Student: Which surface of the target, the ribosomal silencing factor RsfS from a Deltaproteobacteria bacterium, does this nanobody cover?

The target sequence is MRSKMADKSGAARGGAVKGRLTARKKALLAVAAGKADKAGEPVAFKVGELVDYTEYFVVMHGESTVQVQAMVEDLLKIIARAGGRVLGVEGRTENRWVVIDWGDVIIHIFLRELREFYELEKLWADAPRLKIPHSG

The starting nanobody is DVQLVESGGGLVQPGGSLRLSCAASGDISSIFGMGWYRQAPGKQRELVATIYGLGIINYADSVKGRFTISRDNAKNTVYLQMNSLRPEDTAVYYCNAIDLRRPGRMTDYWGQGTLVTVSS

In silico complex, binder last:
Amino acid sequence: MRSKMADKSGAARGGAVKGRLTARKKALLAVAAGKADKAGEPVAFKVGELVDYTEYFVVMHGESTVQVQAMVEDLLKIIARAGGRVLGVEGRTENRWVVIDWGDVIIHIFLRELREFYELEKLWADAPRLKIPHSG
Amino acid sequence: DVQLVESGGGLVQPGGSLRLSCAASGDISSIFGMGWYRQAPGKQRELVATIYGLGIINYADSVKGRFTISRDNAKNTVYLQMNSLRPEDTAVYYCNAIDLRRPGRMTDYWGQGTLVTVSS
Repeated sequence: MRSKMADKSGAARGGAVKGRLTARKKALLAVAAGKADKAGEPVAFKVGELVDYTEYFVVMHGESTVQVQAMVEDLLKIIARAGGRVLGVEGRTENRWVVIDWGDVIIHIFLRELREFYELEKLWADAPRLKIPHSG
Repeated sequence: DVQLVESGGGLVQPGGSLRLSCAASGDISSIFGMGWYRQAPGKQRELVATIYGLGIINYADSVKGRFTISRDNAKNTVYLQMNSLRPEDTAVYYCNAIDLRRPGRMTDYWGQGTLVTVSS
């Protein structure tokens, strides 16, 4: 019952040059970008103790496919500016459930109704959540 | 529009220090990040340091440990403290602001630049 991403990407990419940011900072940057685009309920799960192919899952949603598209576009530009290179992006054609693989951080951007329908966060209910600083 | 005004450049000897300032004014409510880029003669403009939302800071590898970026939110001003300066740090330093006013339409604003010369 391994995820599609765990099977194909993790081992081959484990030796890649790390970016300038730690995994924790990458997760927080993704959350910050989502908040700037009014993402719903951004959360980050620390999963490095539970799986061996990534350190954090970030989950958030948009209220429409247009908002999801904007969130994805802005996040990818922000990642590039930070010197990062995504390993893959899935779901971008429809913008209903987009997965951005940043190696040690995997970001899920859902249309809200799909987030509520699938409830994938329940798989990680026992994982620690990253504490999100307040702006200011 | 957003206006960015840099200051603090000048001539300094190797090993010296300078502090750059960038004050932002205008319609700044949707600024997501501010930072510094530099351009040496004959080279492309490159990242130096950026401070993003939630206080996330990113440095270029070439300046990590020598330069410190900080922000005074009350003054909408970003500072770059540059220590242990080397001749290869010689460049025009540009302030940048990243505006996310319209989701999906990220906009850059740039200052006019301030010259830093590191020479003996």

Tutor: It covers a mostly helical face, where Leu29, Ala32, Ala33, Ala36 and Ile78 form a nonpolar patch bordered by Lys25, Asp74, Lys77 and Arg81. Numbering is sequential along each chain, with no antibody scheme. Every structure and binding outcome here is a computer prediction, not a measurement. Each mutant is compared with the parent sequence, meaning the best design so far.

Student: In the binder, Ile56 in CDR2 rests against the target's Lys25, Leu28 and Leu29, while Asn96 in CDR3 grazes Arg81. What is the binding consequence of Ile56→Tyr with Asn96→Gln?

Tutor: Greatly reduced binding is predicted, so the parent stays. The mutant has no reliable placement on the target. Tyrosine may be too bulky for this spot, but either change could be responsible.

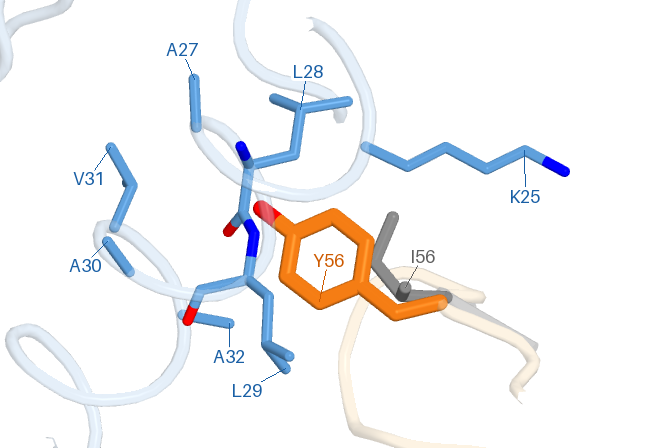
Ile56→Tyr is overlaid on the parent's pose near Lys25, Leu28 and Leu29, with the old side chain gray, the new one orange and target residues blue. The close-ups each come from a single predicted structure, whose polar contacts are dashed; the discussion ignores those that don't recur across predictions.

Student: The binder's Tyr52 touches the target's Leu29, and its Pro103 touches Asp37. Do Tyr52→Pro and Pro103→His make a better binder?

Tutor: No, a far worse one in the prediction, and both are dropped. No dependable pose emerges. Adding one proline and removing another could reshape both CDR2 and CDR3.

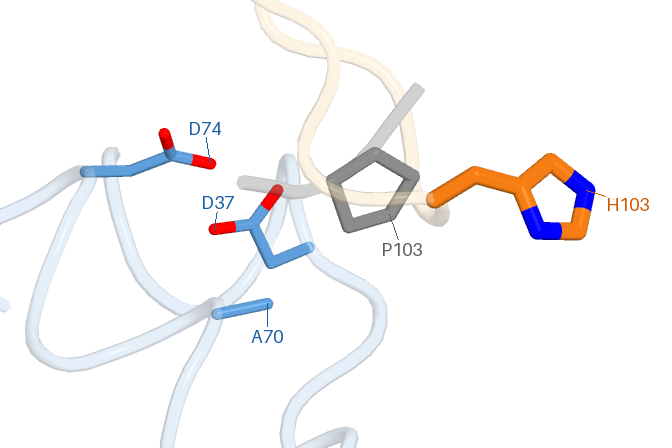
Pro103→His is overlaid on the parent's pose near the target's Asp37, Ala70 and Asp74.

Student: Does Ile56→Pro alone, replacing the side chain against Lys25, Leu28 and Leu29, improve recognition?

Tutor: No, predicted recognition worsens sharply, and we keep isoleucine. The binding arrangement becomes uncertain. Proline probably cannot fill the same space, and it also constrains the backbone.

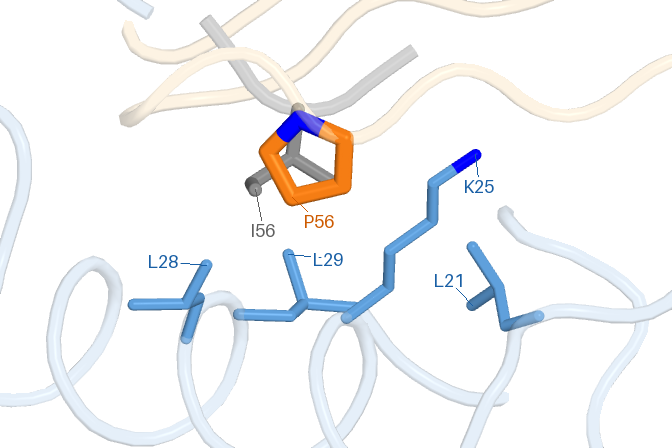
Ile56→Pro is shown with the target's Leu21, Lys25, Leu28 and Leu29.

Student: The binder's Ile28 in CDR1 has no lasting target contact, and its Leu100 in CDR3 lies against Asp74. How do Ile28→Thr and Leu100→Met affect binding?

Tutor: Predicted binding is enhanced, and this becomes the parent sequence. Thr28 still makes no stable contact, while Met100 reaches Ala36 and Ile78 as well as Asp74. The binder's Asn96 gains a hydrogen bond to Arg81, and its Met106 leaves that arginine. Flexible methionine plausibly fits the nonpolar patch better, though the paired changes share the credit.

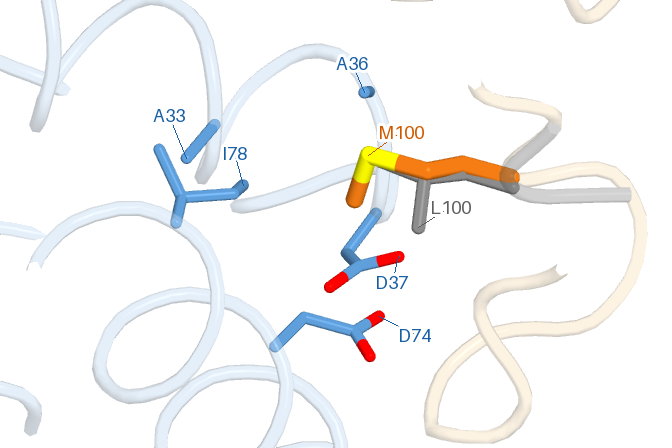
Leu100→Met is shown with the target's Ala36, Asp74 and Ile78.

Student: In CDR2, Gly55 has no consistent contact and Ile57 brushes the target's Leu21. Do Gly55→Asp and Ile57→Thr make a better binder?

Tutor: Yes, the model says they do, and both carry forward. Asp55 lightly touches Ser135, and Thr57 skims Leu21 and Lys25. Polar side chains may suit this exposed edge, but such faint contacts explain little.

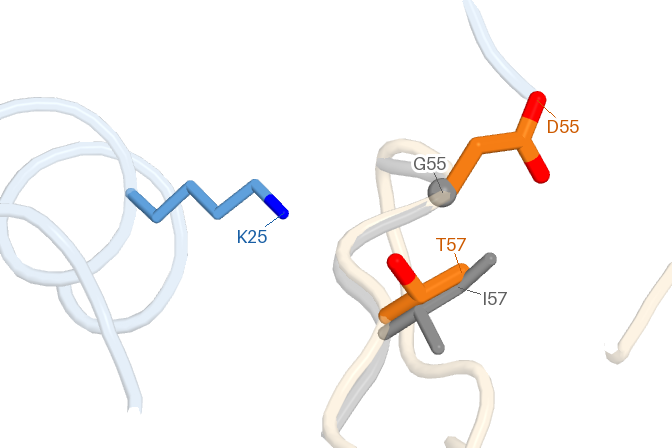
Ile57→Thr and Gly55→Asp are shown with the target's Lys25.

Student: The binder's Met106 lies across the target's Asp74, Lys77 and Ile78. Does Met106→Val improve recognition?

Tutor: No, computed recognition worsens, so methionine stays. Val106 touches Asp74, Lys77 and Arg81 but misses Ile78, and Asn96 loses its bond to Arg81. New backbone hydrogen bonds, from the binder's Thr57 to Lys25, Gly104 to Lys77 and Arg105 to Asp74, apparently fail to compensate. Valine may be too short to reach the nonpolar patch.

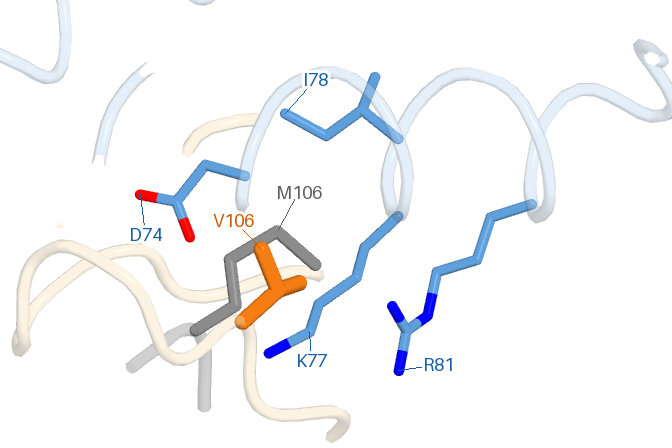
Met106→Val is shown with the target's Asp74, Lys77, Ile78 and Arg81.

Student: The binder's Asn58 contacts the target's Leu21 and hydrogen-bonds to the backbone of Ala82. What does Asn58→Asp do to binding?

Tutor: Enhanced binding is expected, making this the new parent sequence. Asp58 keeps Leu21 and gives up the Ala82 bond, while the backbones of Thr57 and Gly104 now bond to Lys25 and Lys77, respectively. A negative charge may suit the nearby Arg20 and Arg81 of the target, although no salt bridge from Asp58 appears.

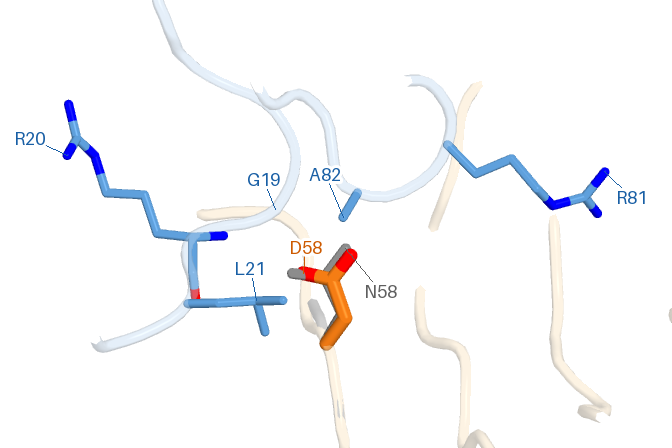
Asn58→Asp is shown with the target's Arg20, Leu21, Arg81 and Ala82.

Student: The binder's Gly53 grazes the target's Ala32, and its Gly104 backbone bonds to Asp74 and Lys77. Do Gly53→Val and Gly104→Arg make a better binder?

Tutor: No, a much worse one by prediction, and neither is kept. Val53 still only grazes Ala32, while Arg104 meets Ala70 and loses both backbone bonds. The binder's Met106 picks up Asp74, but its Leu54 leaves Pro133. Either loop may need glycine's small size or flexibility.

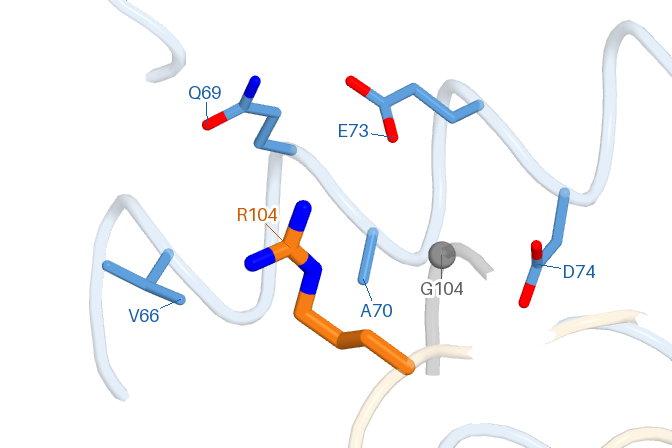
Gly104→Arg is shown with the target's Ala70, Glu73 and Asp74.

Student: Does Tyr52→Val, at the binder position against Leu29, improve recognition?

Tutor: No, modelled recognition declines, and tyrosine remains. Val52 still touches Leu29, but the binder's Leu54 loses Ala32 and Pro133, and Ile56 loses Lys25. In CDR3, Pro103 gains Asp37 and Met106 gains Asp74. The large ring probably helps seat the rest of CDR2.

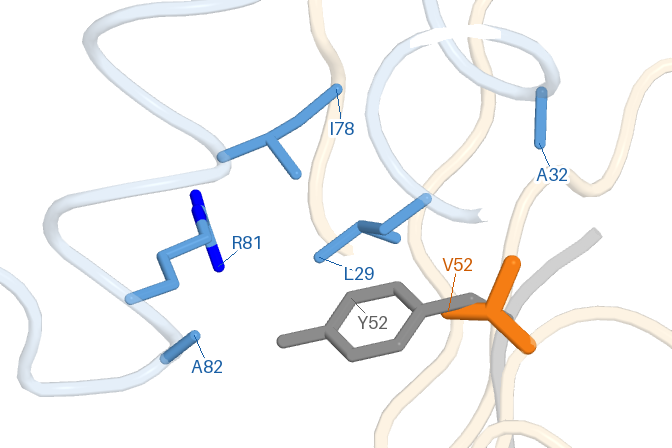
Tyr52→Val is shown with the target's Leu29, Ala32 and Ile78.

Student: And what is the consequence of Tyr52→Asp at that same Leu29 contact?

Tutor: Predicted binding falls steeply, so the parent stands. The model finds no convincing pose. Aspartate removes the ring and puts a charge beside nonpolar Leu29, which may be why it fares worse than valine.

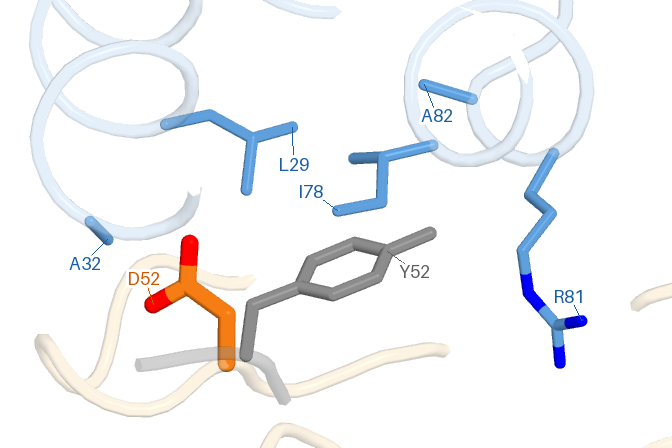
Tyr52→Asp is overlaid on the parent's pose near the target's Leu29, Ala32 and Ile78.

Student: The binder's Thr57 now hydrogen-bonds to Lys25 through both backbone and side chain, and its Ile98 leans on Arg81. Do Thr57→Ser and Ile98→Asn make a better binder?

Tutor: No, the prediction is far worse, and both are discarded. Ser57 only brushes Leu21 and Lys25, and Asn98 hardly reaches Arg81. Ile56 also loses Lys25, and Asn96 its bond to Arg81. Isoleucine may support the arginine's long side chain, but this pair cannot separate the two effects.

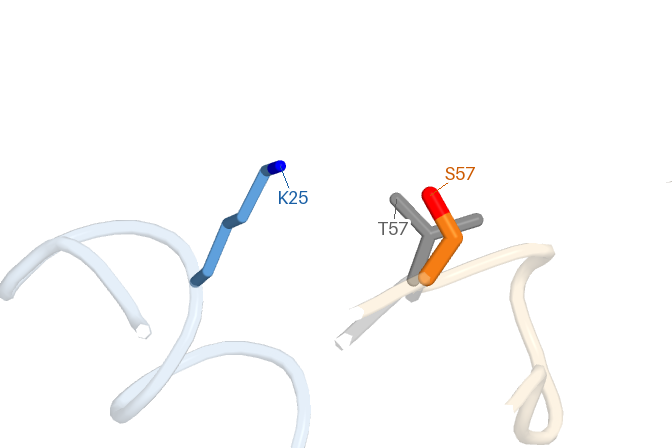
Thr57→Ser is shown with the target's Lys25.

Student: The binder's Phe32 in CDR1 sits among Leu29, Ala32, Ala33, Ala36 and Ile78, and its Asp55 skims Ser135. Do Phe32→Trp and Asp55→Val improve recognition?

Tutor: No, predicted recognition is much poorer, so the parent is unchanged. Trp32 touches the same residues, and Val55 meets Pro133. However, Leu54 trades Ala32 and Pro133 for Ser135, and Ile56 loses Lys25. Either the larger ring or the loss of aspartate could be shifting CDR2.

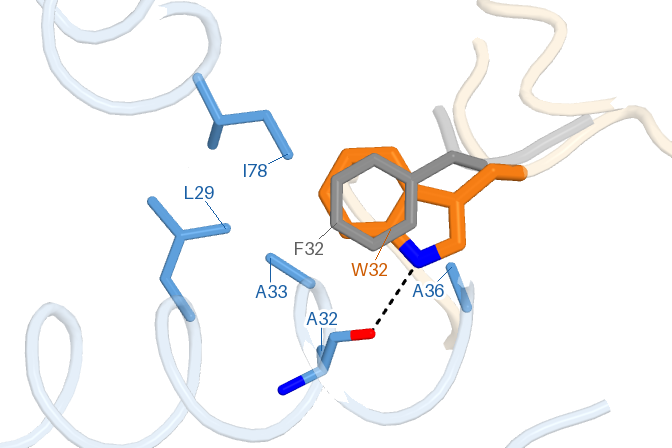
Phe32→Trp is shown with the target's Leu29, Ala32, Ala33, Ala36 and Ile78.

Student: The binder's Ile56 contacts Lys25, Leu28 and Leu29, and its Asn96 bonds to Arg81. How do Ile56→Asp and Asn96→Asp affect binding?

Tutor: Computed binding is greatly reduced, and neither carries forward. No trustworthy pose is found. Although each aspartate could be near a positive target residue, Asp56 would also face leucines. That is a plausible cost, though Asp96 may contribute.

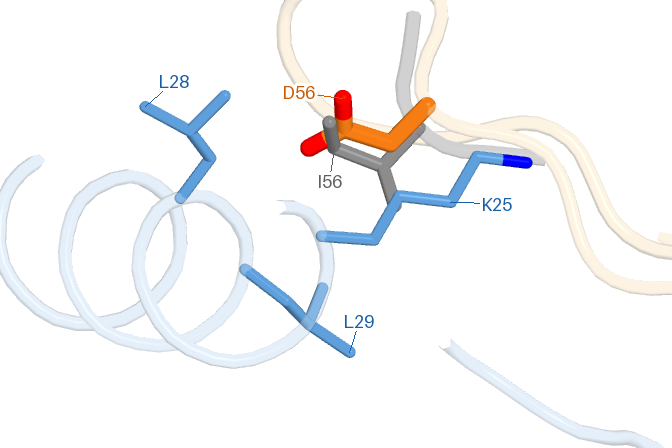
Ile56→Asp is overlaid on the parent's pose near the target's Lys25, Leu28 and Leu29.

Student: The binder's Asp55 and Arg105 make only glancing contact with Ser135 and Asp74, respectively. Do Asp55→Leu and Arg105→His make a better binder?

Tutor: No, a worse one is predicted, and we keep the parent. Leu55 finds no stable contact, and His105 still skims Asp74. Leu54 loses Ala32 and Pro133, and Ile56 loses Lys25. Similar losses accompany Val55, hinting that aspartate helps position CDR2, but both mutants carry another change.

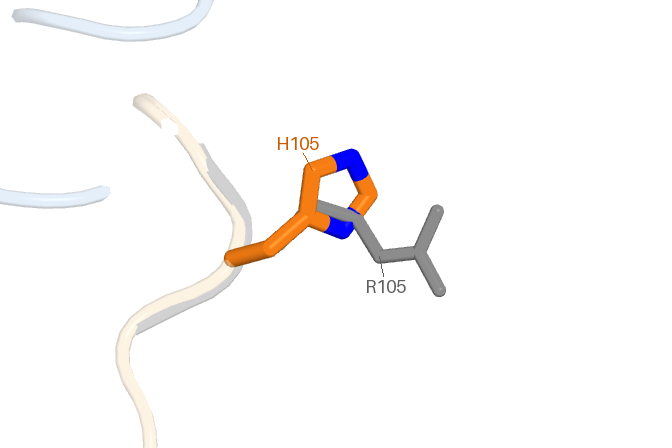
Arg105→His is shown with no target residue close enough to draw.

Student: Does Thr57→Ala, at the binder position that hydrogen-bonds to Lys25, improve recognition?

Tutor: No; predicted recognition is essentially unaffected, and threonine stays. Ala57 merely brushes Leu21 and Lys25, while Leu54 gains Leu28. The Lys25 bonds therefore seem dispensable, which makes Ile98→Asn the likelier problem in the earlier Ser57 mutant.

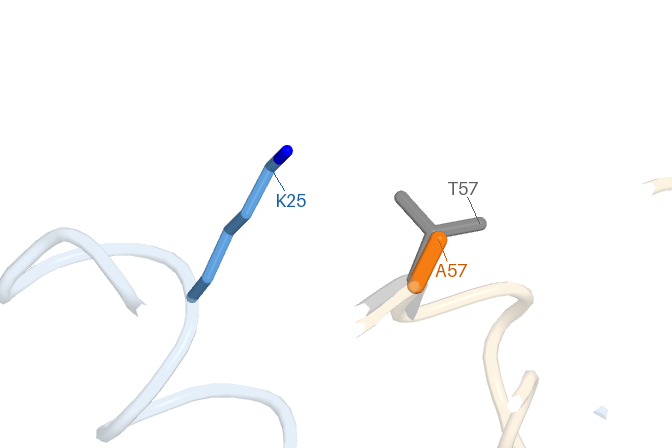
Thr57→Ala is shown with the target's Lys25.

Student: The binder's Asp58 rests on the target's Leu21, and its Tyr59 grazes Arg20. What is the binding consequence of Asp58→Tyr with Tyr59→Arg?

Tutor: Strongly reduced binding is expected, and both are left behind. Tyr58 meets Arg20, Ala82 and Gly83, while Arg59 has no lasting contact. The binder's Leu47 reaches Arg81, and its Thr50 and Tyr52 bond to the backbones of Arg81 and Ile78. Yet Leu54 loses Ala32 and Pro133, and Thr57 its backbone bond to Lys25. The binder seems to shift, and the more positive charge may be unwelcome on this basic edge.

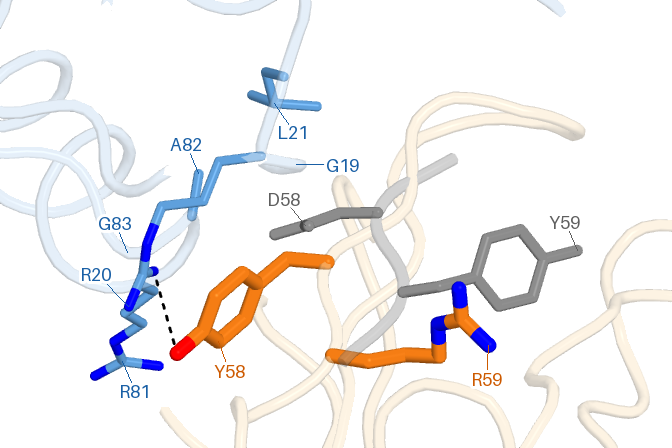
Asp58→Tyr and Tyr59→Arg are shown with the target's Arg20, Leu21, Ala82 and Gly83.

Student: Which design is best overall?

Tutor: The one combining Ile28→Thr, Gly55→Asp, Ile57→Thr, Asn58→Asp and Leu100→Met. It has a confidently modelled interface and is predicted to bind far better than the starting nanobody.

Its sequence is DVQLVESGGGLVQPGGSLRLSCAASGDTSSIFGMGWYRQAPGKQRELVATIYGLDITDYADSVKGRFTISRDNAKNTVYLQMNSLRPEDTAVYYCNAIDMRRPGRMTDYWGQGTLVTVSS

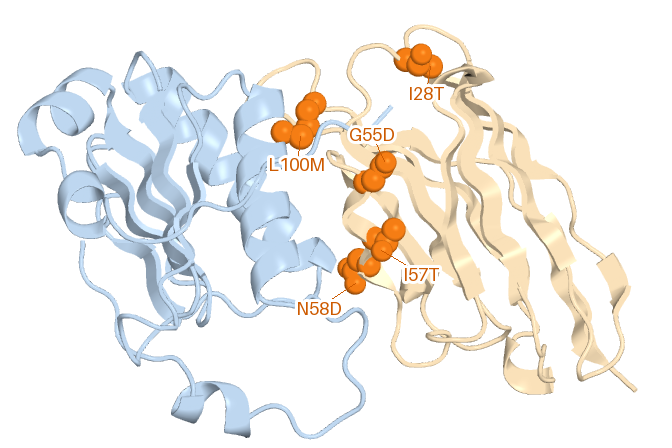
The whole final complex is shown with the target pale blue, the binder pale orange and side chains that differ from the start as orange spheres.

Student: What does this target want from a binder?

Tutor: The predictions favor nonpolar side chains of the right shape over its helices: the binder's Phe32 in the central patch, Tyr52 against Leu29, Ile56 against Leu28 and Leu29, and Leu54 between Ala32 and Pro133. Long, flexible Met100 and Met106 both reach Ile78.

At the charged border, the favored design surrounds the target's Arg81 with Ile98, a hydrogen bond from Asn96 and a salt bridge from Asp108, while the Gly104 backbone bonds to Asp74 and Lys77. Aspartate suits binder position 58 and possibly 55, and position 57 accepts threonine or alanine.

The predictions argue against proline at 56, valine or aspartate at 52, and valine at 106. Less certainly, because the evidence comes from paired changes, they disfavor tyrosine or aspartate at 56, tryptophan at 32, asparagine at 98, and bulky replacements for Gly53 or Gly104. Above all, they favor keeping CDR2 seated on the target, even over gaining hydrogen bonds elsewhere.